# Mutating a nanobody against a cyanobacterial DUF559 protein

The target is a DUF559 domain-containing protein from Cyanobacteriota.

Target sequence: MRPLQLKQRLEGKILQPTGQSYAQKGVSEPYFLTILQMYFGEITQFGGEFPIPGSKYRYSQDIILIDPASGLHFDIEIDEPYEGKSKQPHHCIDEAQDRQRNQFFLAGNWIIVRFAEEQVVKYPHACCGYLTDVIATLTGINYHHKKLKKQNLPLVKCWTRNDARRMAAWSHREQYLEQTGIFRQTKKRKPK

Starting nanobody, numbered sequentially along the chain rather than by an antibody scheme: QVQLVESGGGLVQAGGSLRLSCAASGFTFGIITTHWYRQAPGKEREWVAAIRWSGGRTHYADSVKGRFTISRDNAKNTVYLQMNSLKPEDTAVYYCNVAVIGDDGTLSKYWGQGTQVTVSA

This is the structural model for those sequences.
Amino acid sequence: MRPLQLKQRLEGKILQPTGQSYAQKGVSEPYFLTILQMYFGEITQFGGEFPIPGSKYRYSQDIILIDPASGLHFDIEIDEPYEGKSKQPHHCIDEAQDRQRNQFFLAGNWIIVRFAEEQVVKYPHACCGYLTDVIATLTGINYHHKKLKKQNLPLVKCWTRNDARRMAAWSHREQYLEQTGIFRQTKKRKPK
Amino acid sequence: QVQLVESGGGLVQAGGSLRLSCAASGFTFGIITTHWYRQAPGKEREWVAAIRWSGGRTHYADSVKGRFTISRDNAKNTVYLQMNSLKPEDTAVYYCNVAVIGDDGTLSKYWGQGTQVTVSA
């Protein structure tokens, strides 16, 4: 799945983060950022954190792209279907959390790009091609890269809470992470 | 239902000027950016200029910077390309293109049928 959300009228100041994100990064985020930086360089970075008005909680952005030529700010999110340990479903279309988050960043004048984690780990170059195409379509600016081949990004179906539970029951996430050589790193304890 | 109509092309001597228009109709909302492209005989279509629907930020190909100006009239849903100091190399069919975002977040492009510009030496 590759939903793109933006306001038709991107006006006003861009909402700025208030600090560095302390959220633990998933295994896919450092991997994808490395690939993104081959295409976009330093205009792609890990994101920051944002206070939620009236709440003790904060939003974190996974990866951002800030295009200096156009001034466009992209919030690039990698959606895993469930947590690795608890197997709790995430990013389900039958829950309001992602819609509320998207409304928050849209009001802050961010463009939101959401990839399924499976797309990112299996097809990282096609994901970069999608972003290049989005930027060119929006601004006319073409981020050319010799390694970028013409590839369609395979779609991944959106999932409900029940779909995510089914995926967890069959270890779907662990399988695509294993197949691509991407999995969570575990810190080894030093012996005392 | 969605329609883009270019107009304002024609024959002009080198050094002259033309103003192209692109009128959009049938779009309820969702236009993000309007572009001009051109295609000379036997050549690939090339990007010329872009204007964002909000904020009016513009971008130009190096080959037309300083000679061409893209602008917009929101009340008429019309985008213009003012072409000054025209050269024979500017001879092409000029196409209007709009980027539209749909309700489902899909980014789509729509093309006009084009208007011929011919610049004689």

All structures and binding changes described here are computed, and none is a laboratory measurement.

## I31Y

What happens to affinity for the target when I31Y is introduced into the binder?

Predicted affinity falls sharply. In the starting design, I31 in the binder's CDR1 uses its backbone to hydrogen-bond to the target's Q8. Tyrosine has the same backbone atoms, yet the mutant cannot be placed reliably on the target, so there are no new contacts to compare. Its large ring may be hard to fit while the loop stays in position for that bond. The starting design remains the current lead.

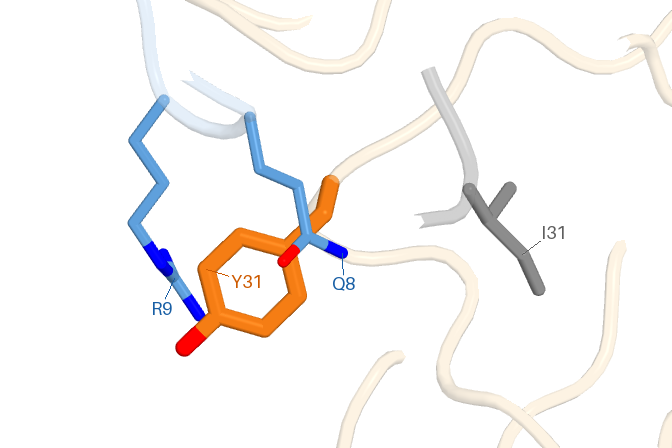
I31Y is laid onto the earlier design's pose near target Q8 and R9, with the old side chain in gray, the new one in orange and the target's residues in blue. Dashes in these pictures mark polar contacts in a single prediction; the text counts only contacts that most of the models share.

## I31F

Is the I31F mutant likely to gain or lose affinity for the target?

It is likely to lose a great deal. The isoleucine's backbone bond to target Q8 again gives way to an uncertain binding arrangement. Phenylalanine is tyrosine without the hydroxyl, so that polar group is unlikely to be the main difficulty. The aromatic bulk, or simply the loss of isoleucine's shape, would account for both results. The mutation is dropped.

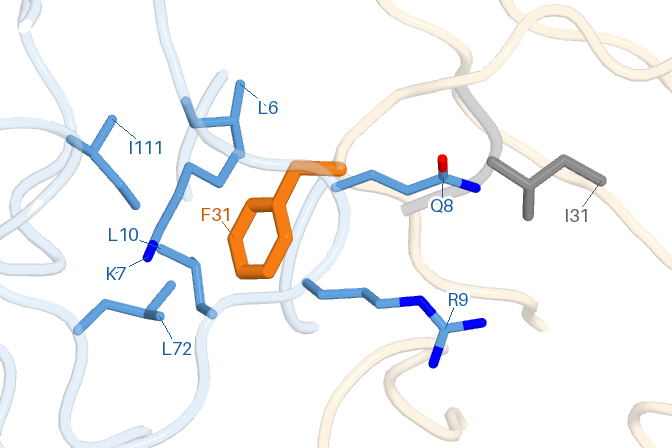
I31F is overlaid on the earlier design's pose, among target residues including Q8, R9 and L10.

## A99L

Does the A99L mutant hold on to the target more tightly?

Seemingly not; its predicted grip loosens greatly. A99, in the binder's CDR3, rests its methyl group against the target's T137. With leucine there, the prediction settles on no dependable complex. An alanine that already reaches the target may leave little room for three more carbons, and the extra bulk could hold the surfaces apart. A99 stays.

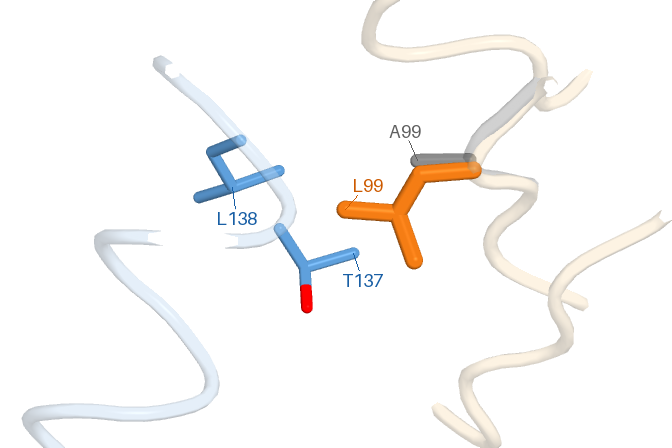
A99L is superimposed on the earlier design's pose beside target T137 and L138.

## T33V

Is T33V an upgrade?

Yes, it is a predicted upgrade. T33, in the binder's CDR1, lies against the target's L138 and hydrogen-bonds to that residue's backbone. Valine has nearly the same shape, with a methyl in place of the hydroxyl, so it keeps the contact with L138 and gives up the bond. The neighboring binder residue I32 also loses its contact with target Q8.

These losses do not explain the improvement. One possibility is that a fully nonpolar side chain is more comfortable beside a leucine, since a hydrogen bond at an interface must first repay the cost of shedding water. The T33V mutant becomes the current lead.

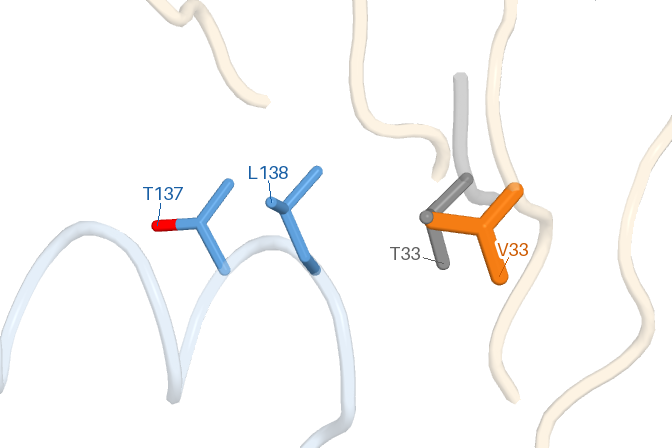
T33V is shown with target T137 and L138.

## L107N

Does L107N impair binding to the target?

Yes, predicted binding is severely impaired. L107, in the binder's CDR3, nestles against the target's L4, V134, T137 and L138, a largely hydrophobic patch where a loop near the start of the chain meets a helix. The asparagine mutant has no trustworthy docked position. Asparagine branches at the same point as leucine but ends in a polar amide, which probably finds few partners on this patch. The current lead keeps L107.

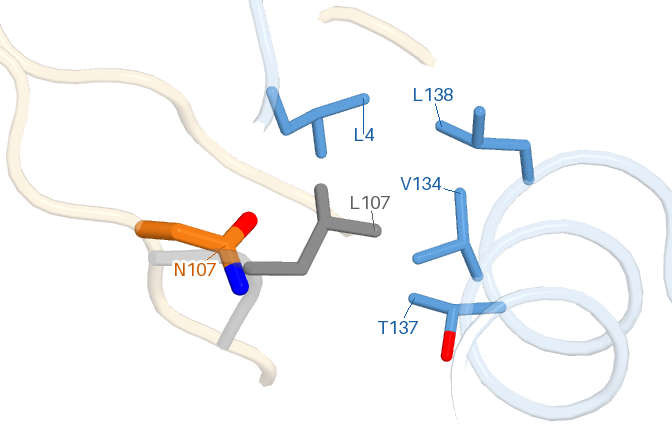
L107N is laid onto the earlier design's pose next to target L4, V134, T137 and L138.

## I31Q

Does I31Q make the binder–target association less stable?

Yes, the modelled association becomes much less stable. Where the binder's I31 makes a backbone hydrogen bond to target Q8, glutamine only grazes that residue, and the binder's I32 loses its contact with target L6. Glutamine is slim and flexible, so aromatic bulk cannot be the whole problem at this position. Isoleucine may instead help set the shape of CDR1, aligning both its own backbone and its neighbor. I31Q is not carried forward.

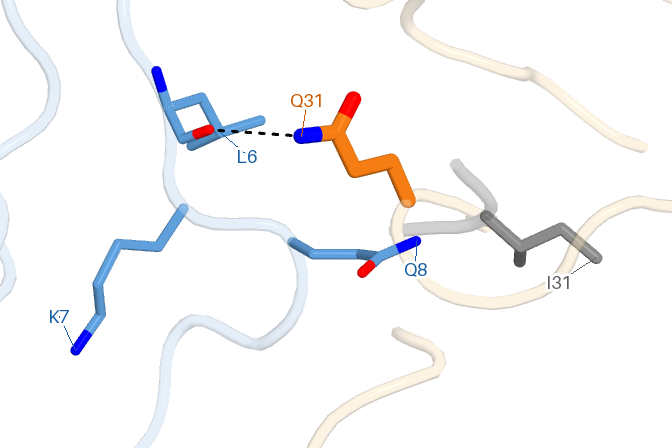
I31Q is shown alongside target L6, K7 and Q8.

## R52T

What happens to affinity when R52T is introduced into the binder?

Predicted affinity rises. In the current lead, R52 of the binder's CDR2 lies against the target's L72 and hydrogen-bonds to the backbone of target S70. The much shorter threonine does neither and only brushes target L10.

The surrounding contacts shift as well. The binder's R57 gives up its bond to the backbone of target S70 and gains one to the backbone of G12. The binder's I32 regains target Q8, while its S54 loses contact with target R9. Since threonine itself contributes so little contact, the gain plausibly comes from removing a long, charged side chain and letting the loops settle differently. The current lead now carries T33V+R52T.

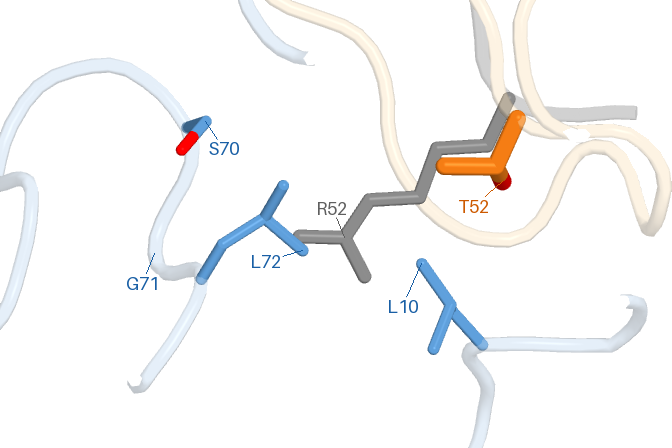
R52T is shown with target L10, S70, G71 and L72.

## L107I

Is the L107I mutant likely to gain or lose affinity?

It is likely to lose heavily. Isoleucine at this CDR3 position still meets the target's L4, T137 and L138, but it misses V134, which leucine reaches. Elsewhere, the binder's I32 loses target Q8.

The two side chains have the same atoms and similar hydrophobicity, but isoleucine branches closer to the backbone. Taken with L107N, this suggests that the patch needs both leucine's nonpolar character and its forked tip. The current lead is unchanged.

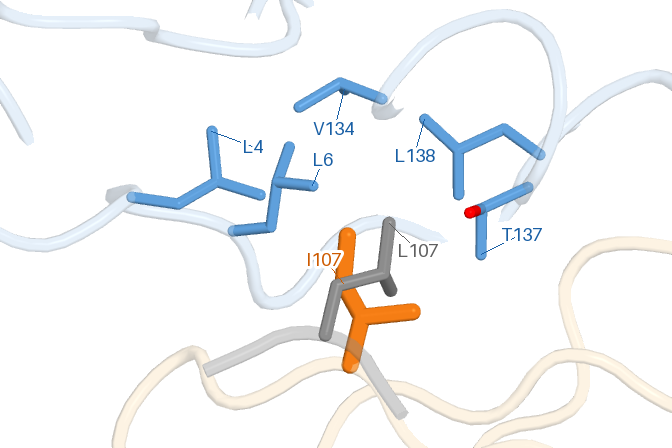
L107I is shown with target L4, L6, V134, T137 and L138.

## K109N

Does the K109N mutant hold on to the target more tightly?

Seemingly not; its computed grip is far looser. K109, in the binder's CDR3, leans on the target's T137, and with asparagine the binder's placement becomes too uncertain to read. Lysine's long carbon chain can act as a packing surface, which a short amide may be unable to supply. The mutation also removes a positive charge, and this mutant cannot separate the two effects. K109 is retained.

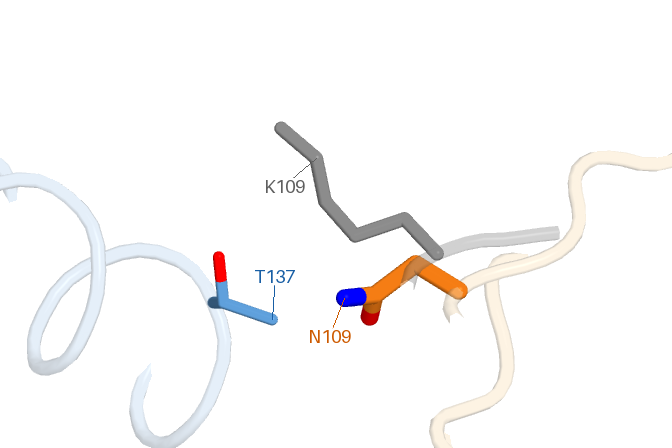
K109N is overlaid on the earlier design's pose beside target T137.

## H35W

Is H35W an upgrade?

No, it is predicted to be a major downgrade. H35, in the binder's CDR1, hydrogen-bonds to the backbone of target T137 and touches T139, at the end of a target helix. The tryptophan mutant yields no convincing bound arrangement. Backbone groups at a helix end are often free to take a hydrogen bond, provided the partner sits at the right distance and angle. Tryptophan also has a ring NH, but its larger double ring probably misplaces that group or crowds the helix. The current lead keeps H35.

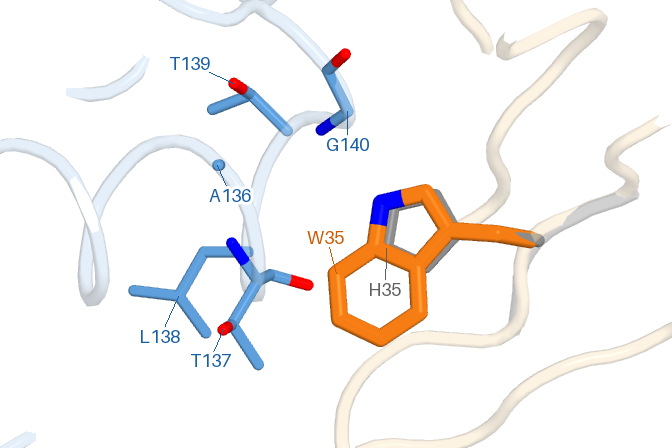
H35W is superimposed on the earlier design's pose along target A136 through G140.

## S54T

Does S54T impair binding to the target?

No; predicted binding is left about as it was. In the current lead, S54 of the binder's CDR2 touches the target's E11. Threonine keeps that contact, adds a hydrogen bond to E11 and reaches target R9. The binder's R57 also gains a bond to the backbone of target L10.

The extra contacts bring no clear benefit, perhaps because polar groups on this target loop are about as well served by water. The mutation appears tolerated but is not adopted.

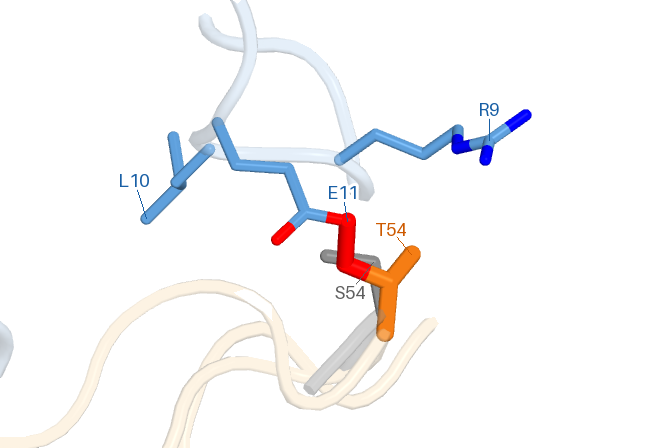
S54T is shown with target R9, L10 and E11.

## I31L

Does I31L make the binder–target association less stable?

Yes, the association is predicted to be far less stable. Leucine makes only glancing contact with target Q8, without the backbone hydrogen bond that I31 forms. The binder's I32 loses both L6 and Q8 of the target, and the framework residue W47 loses target I141.

Leucine matches isoleucine in size and is similarly hydrophobic, so those properties are not enough. Like tyrosine, phenylalanine and glutamine, it lacks a branch at the first side-chain carbon. That branch may be what holds CDR1 in a suitable shape. I31 stays in the current lead.

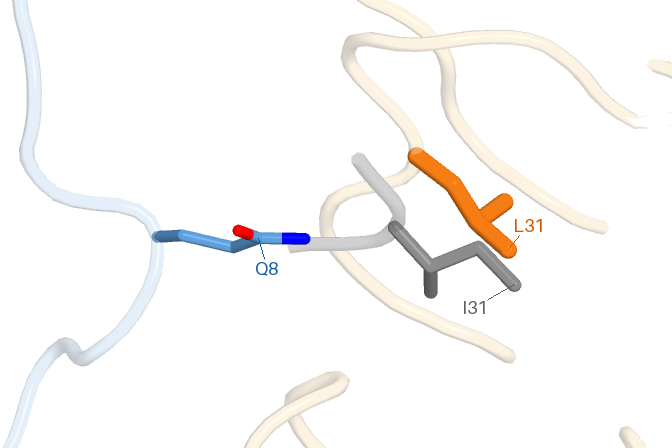
I31L is shown next to target Q8.

## T52I

What happens to affinity when T52I is introduced into the binder?

Predicted affinity falls steeply. The binder's T52 only skims target L10, whereas isoleucine presses against target L72, as the original arginine does. The binder's R57 switches back from the backbone of target G12 to that of S70. The bond from binder I31 to target Q8 disappears, as does the contact between binder W47 and target I141.

Isoleucine is uncharged, so removing arginine's charge is not sufficient at this position. Both larger residues reach L72 and fare worse than threonine, which suggests that filling this space props the binder in a less favorable position. T52 is kept.

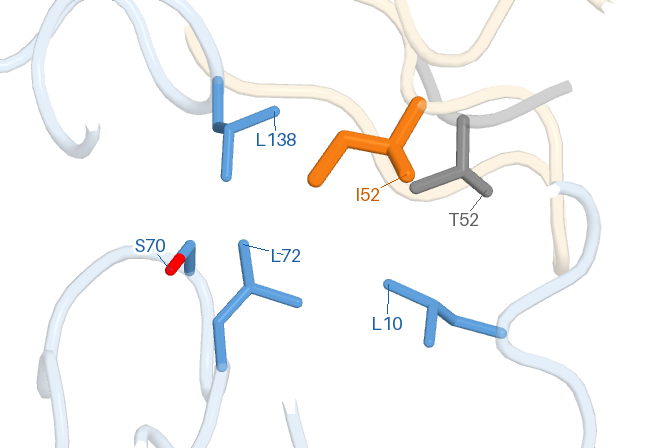
T52I is shown with target L10, S70, L72 and L138.

## H59Q

Is the H59Q mutant likely to gain or lose affinity?

It is likely to lose affinity. In the current lead, H59 of the binder's CDR2 touches the target's A69, S70 and T139 and hydrogen-bonds to the backbone of T139. Glutamine stays against A69 and S70, but it bonds to the backbone of A69 and leaves T139. Elsewhere, binder W47 loses target I141, binder S54 loses target E11, and binder R57 loses its bond to target G12.

Histidine's ring seems to bridge the target's A69–S70 loop and its helix end, while the flexible amide engages only the loop. The current lead stands.

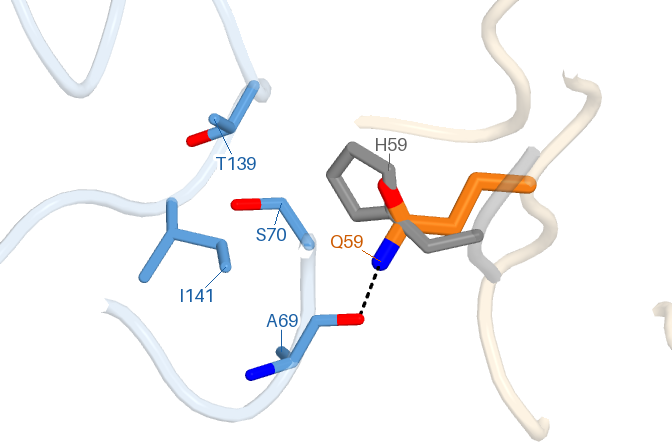
H59Q is shown with target A69, S70, T139 and I141.

## H59N

Does the H59N mutant hold on to the target more tightly?

Seemingly not; its modelled grip loosens. Asparagine makes only faint contact with target A69 and S70, and it loses both the packing and the hydrogen bond that histidine has with T139. The binder's R57 again lets go of target G12. Either amide can mimic some of histidine's hydrogen bonding, but neither keeps T139, so the ring's shape probably matters along with its polarity. H59 is retained.

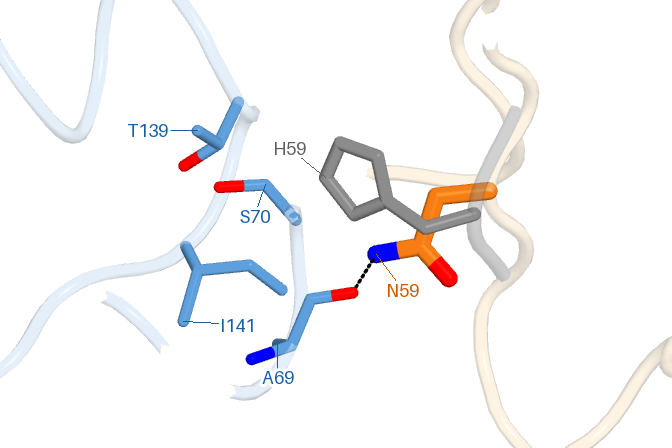
H59N is shown with target A69, S70, T139 and I141.

## Which design comes out on top?

The best design is T33V+R52T, which is predicted to bind far better than the starting nanobody and has a confidently modelled interface.

Its sequence is: QVQLVESGGGLVQAGGSLRLSCAASGFTFGIIVTHWYRQAPGKEREWVAAITWSGGRTHYADSVKGRFTISRDNAKNTVYLQMNSLKPEDTAVYYCNVAVIGDDGTLSKYWGQGTQVTVSA

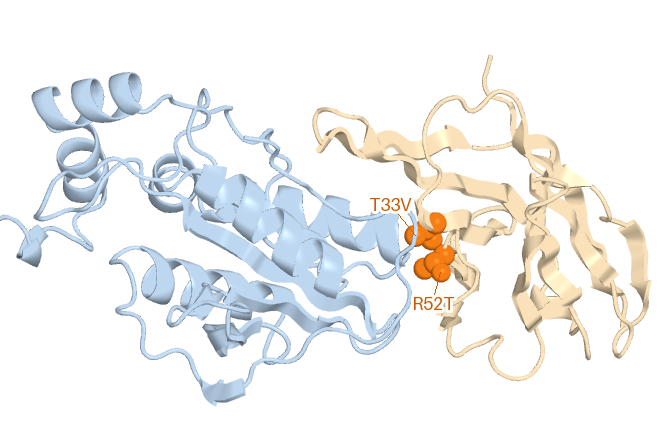
The whole final complex is shown with the target in pale blue, the binder in pale orange and the side chains that differ from the start as orange spheres.

## What does this target want from a binder?

The predictions favor a binder that covers both the target's helix end, from V134 to the adjoining I141, and its early loop, from R2 to G12. Around target T137, they favor a small residue at binder position 99, lysine over asparagine at 109, and leucine at 107, where it spans L4, V134, T137 and L138. Histidines at binder positions 35 and 59 supply hydrogen bonds to the backbone of target T137 and T139.

On the early loop, the predictions favor isoleucine at binder position 31, whose backbone bonds to target Q8. Binder I32, W47, W53, R57, I101 and D103 also contact the target in the final model, although none is tested by mutation. Position 54 accepts serine or threonine.

The favored changes are valine at binder position 33 and a small threonine at 52. Neither is a prominent contact in the final model, so they may help mainly by letting their neighbors fit. The predictions argue against extra bulk at 35, 52 and 99, against amides at 31, 59, 107 and 109, and against aromatic rings at 31. They also warn against treating leucine and isoleucine as interchangeable, since the swap brings a large predicted loss at both 31 and 107.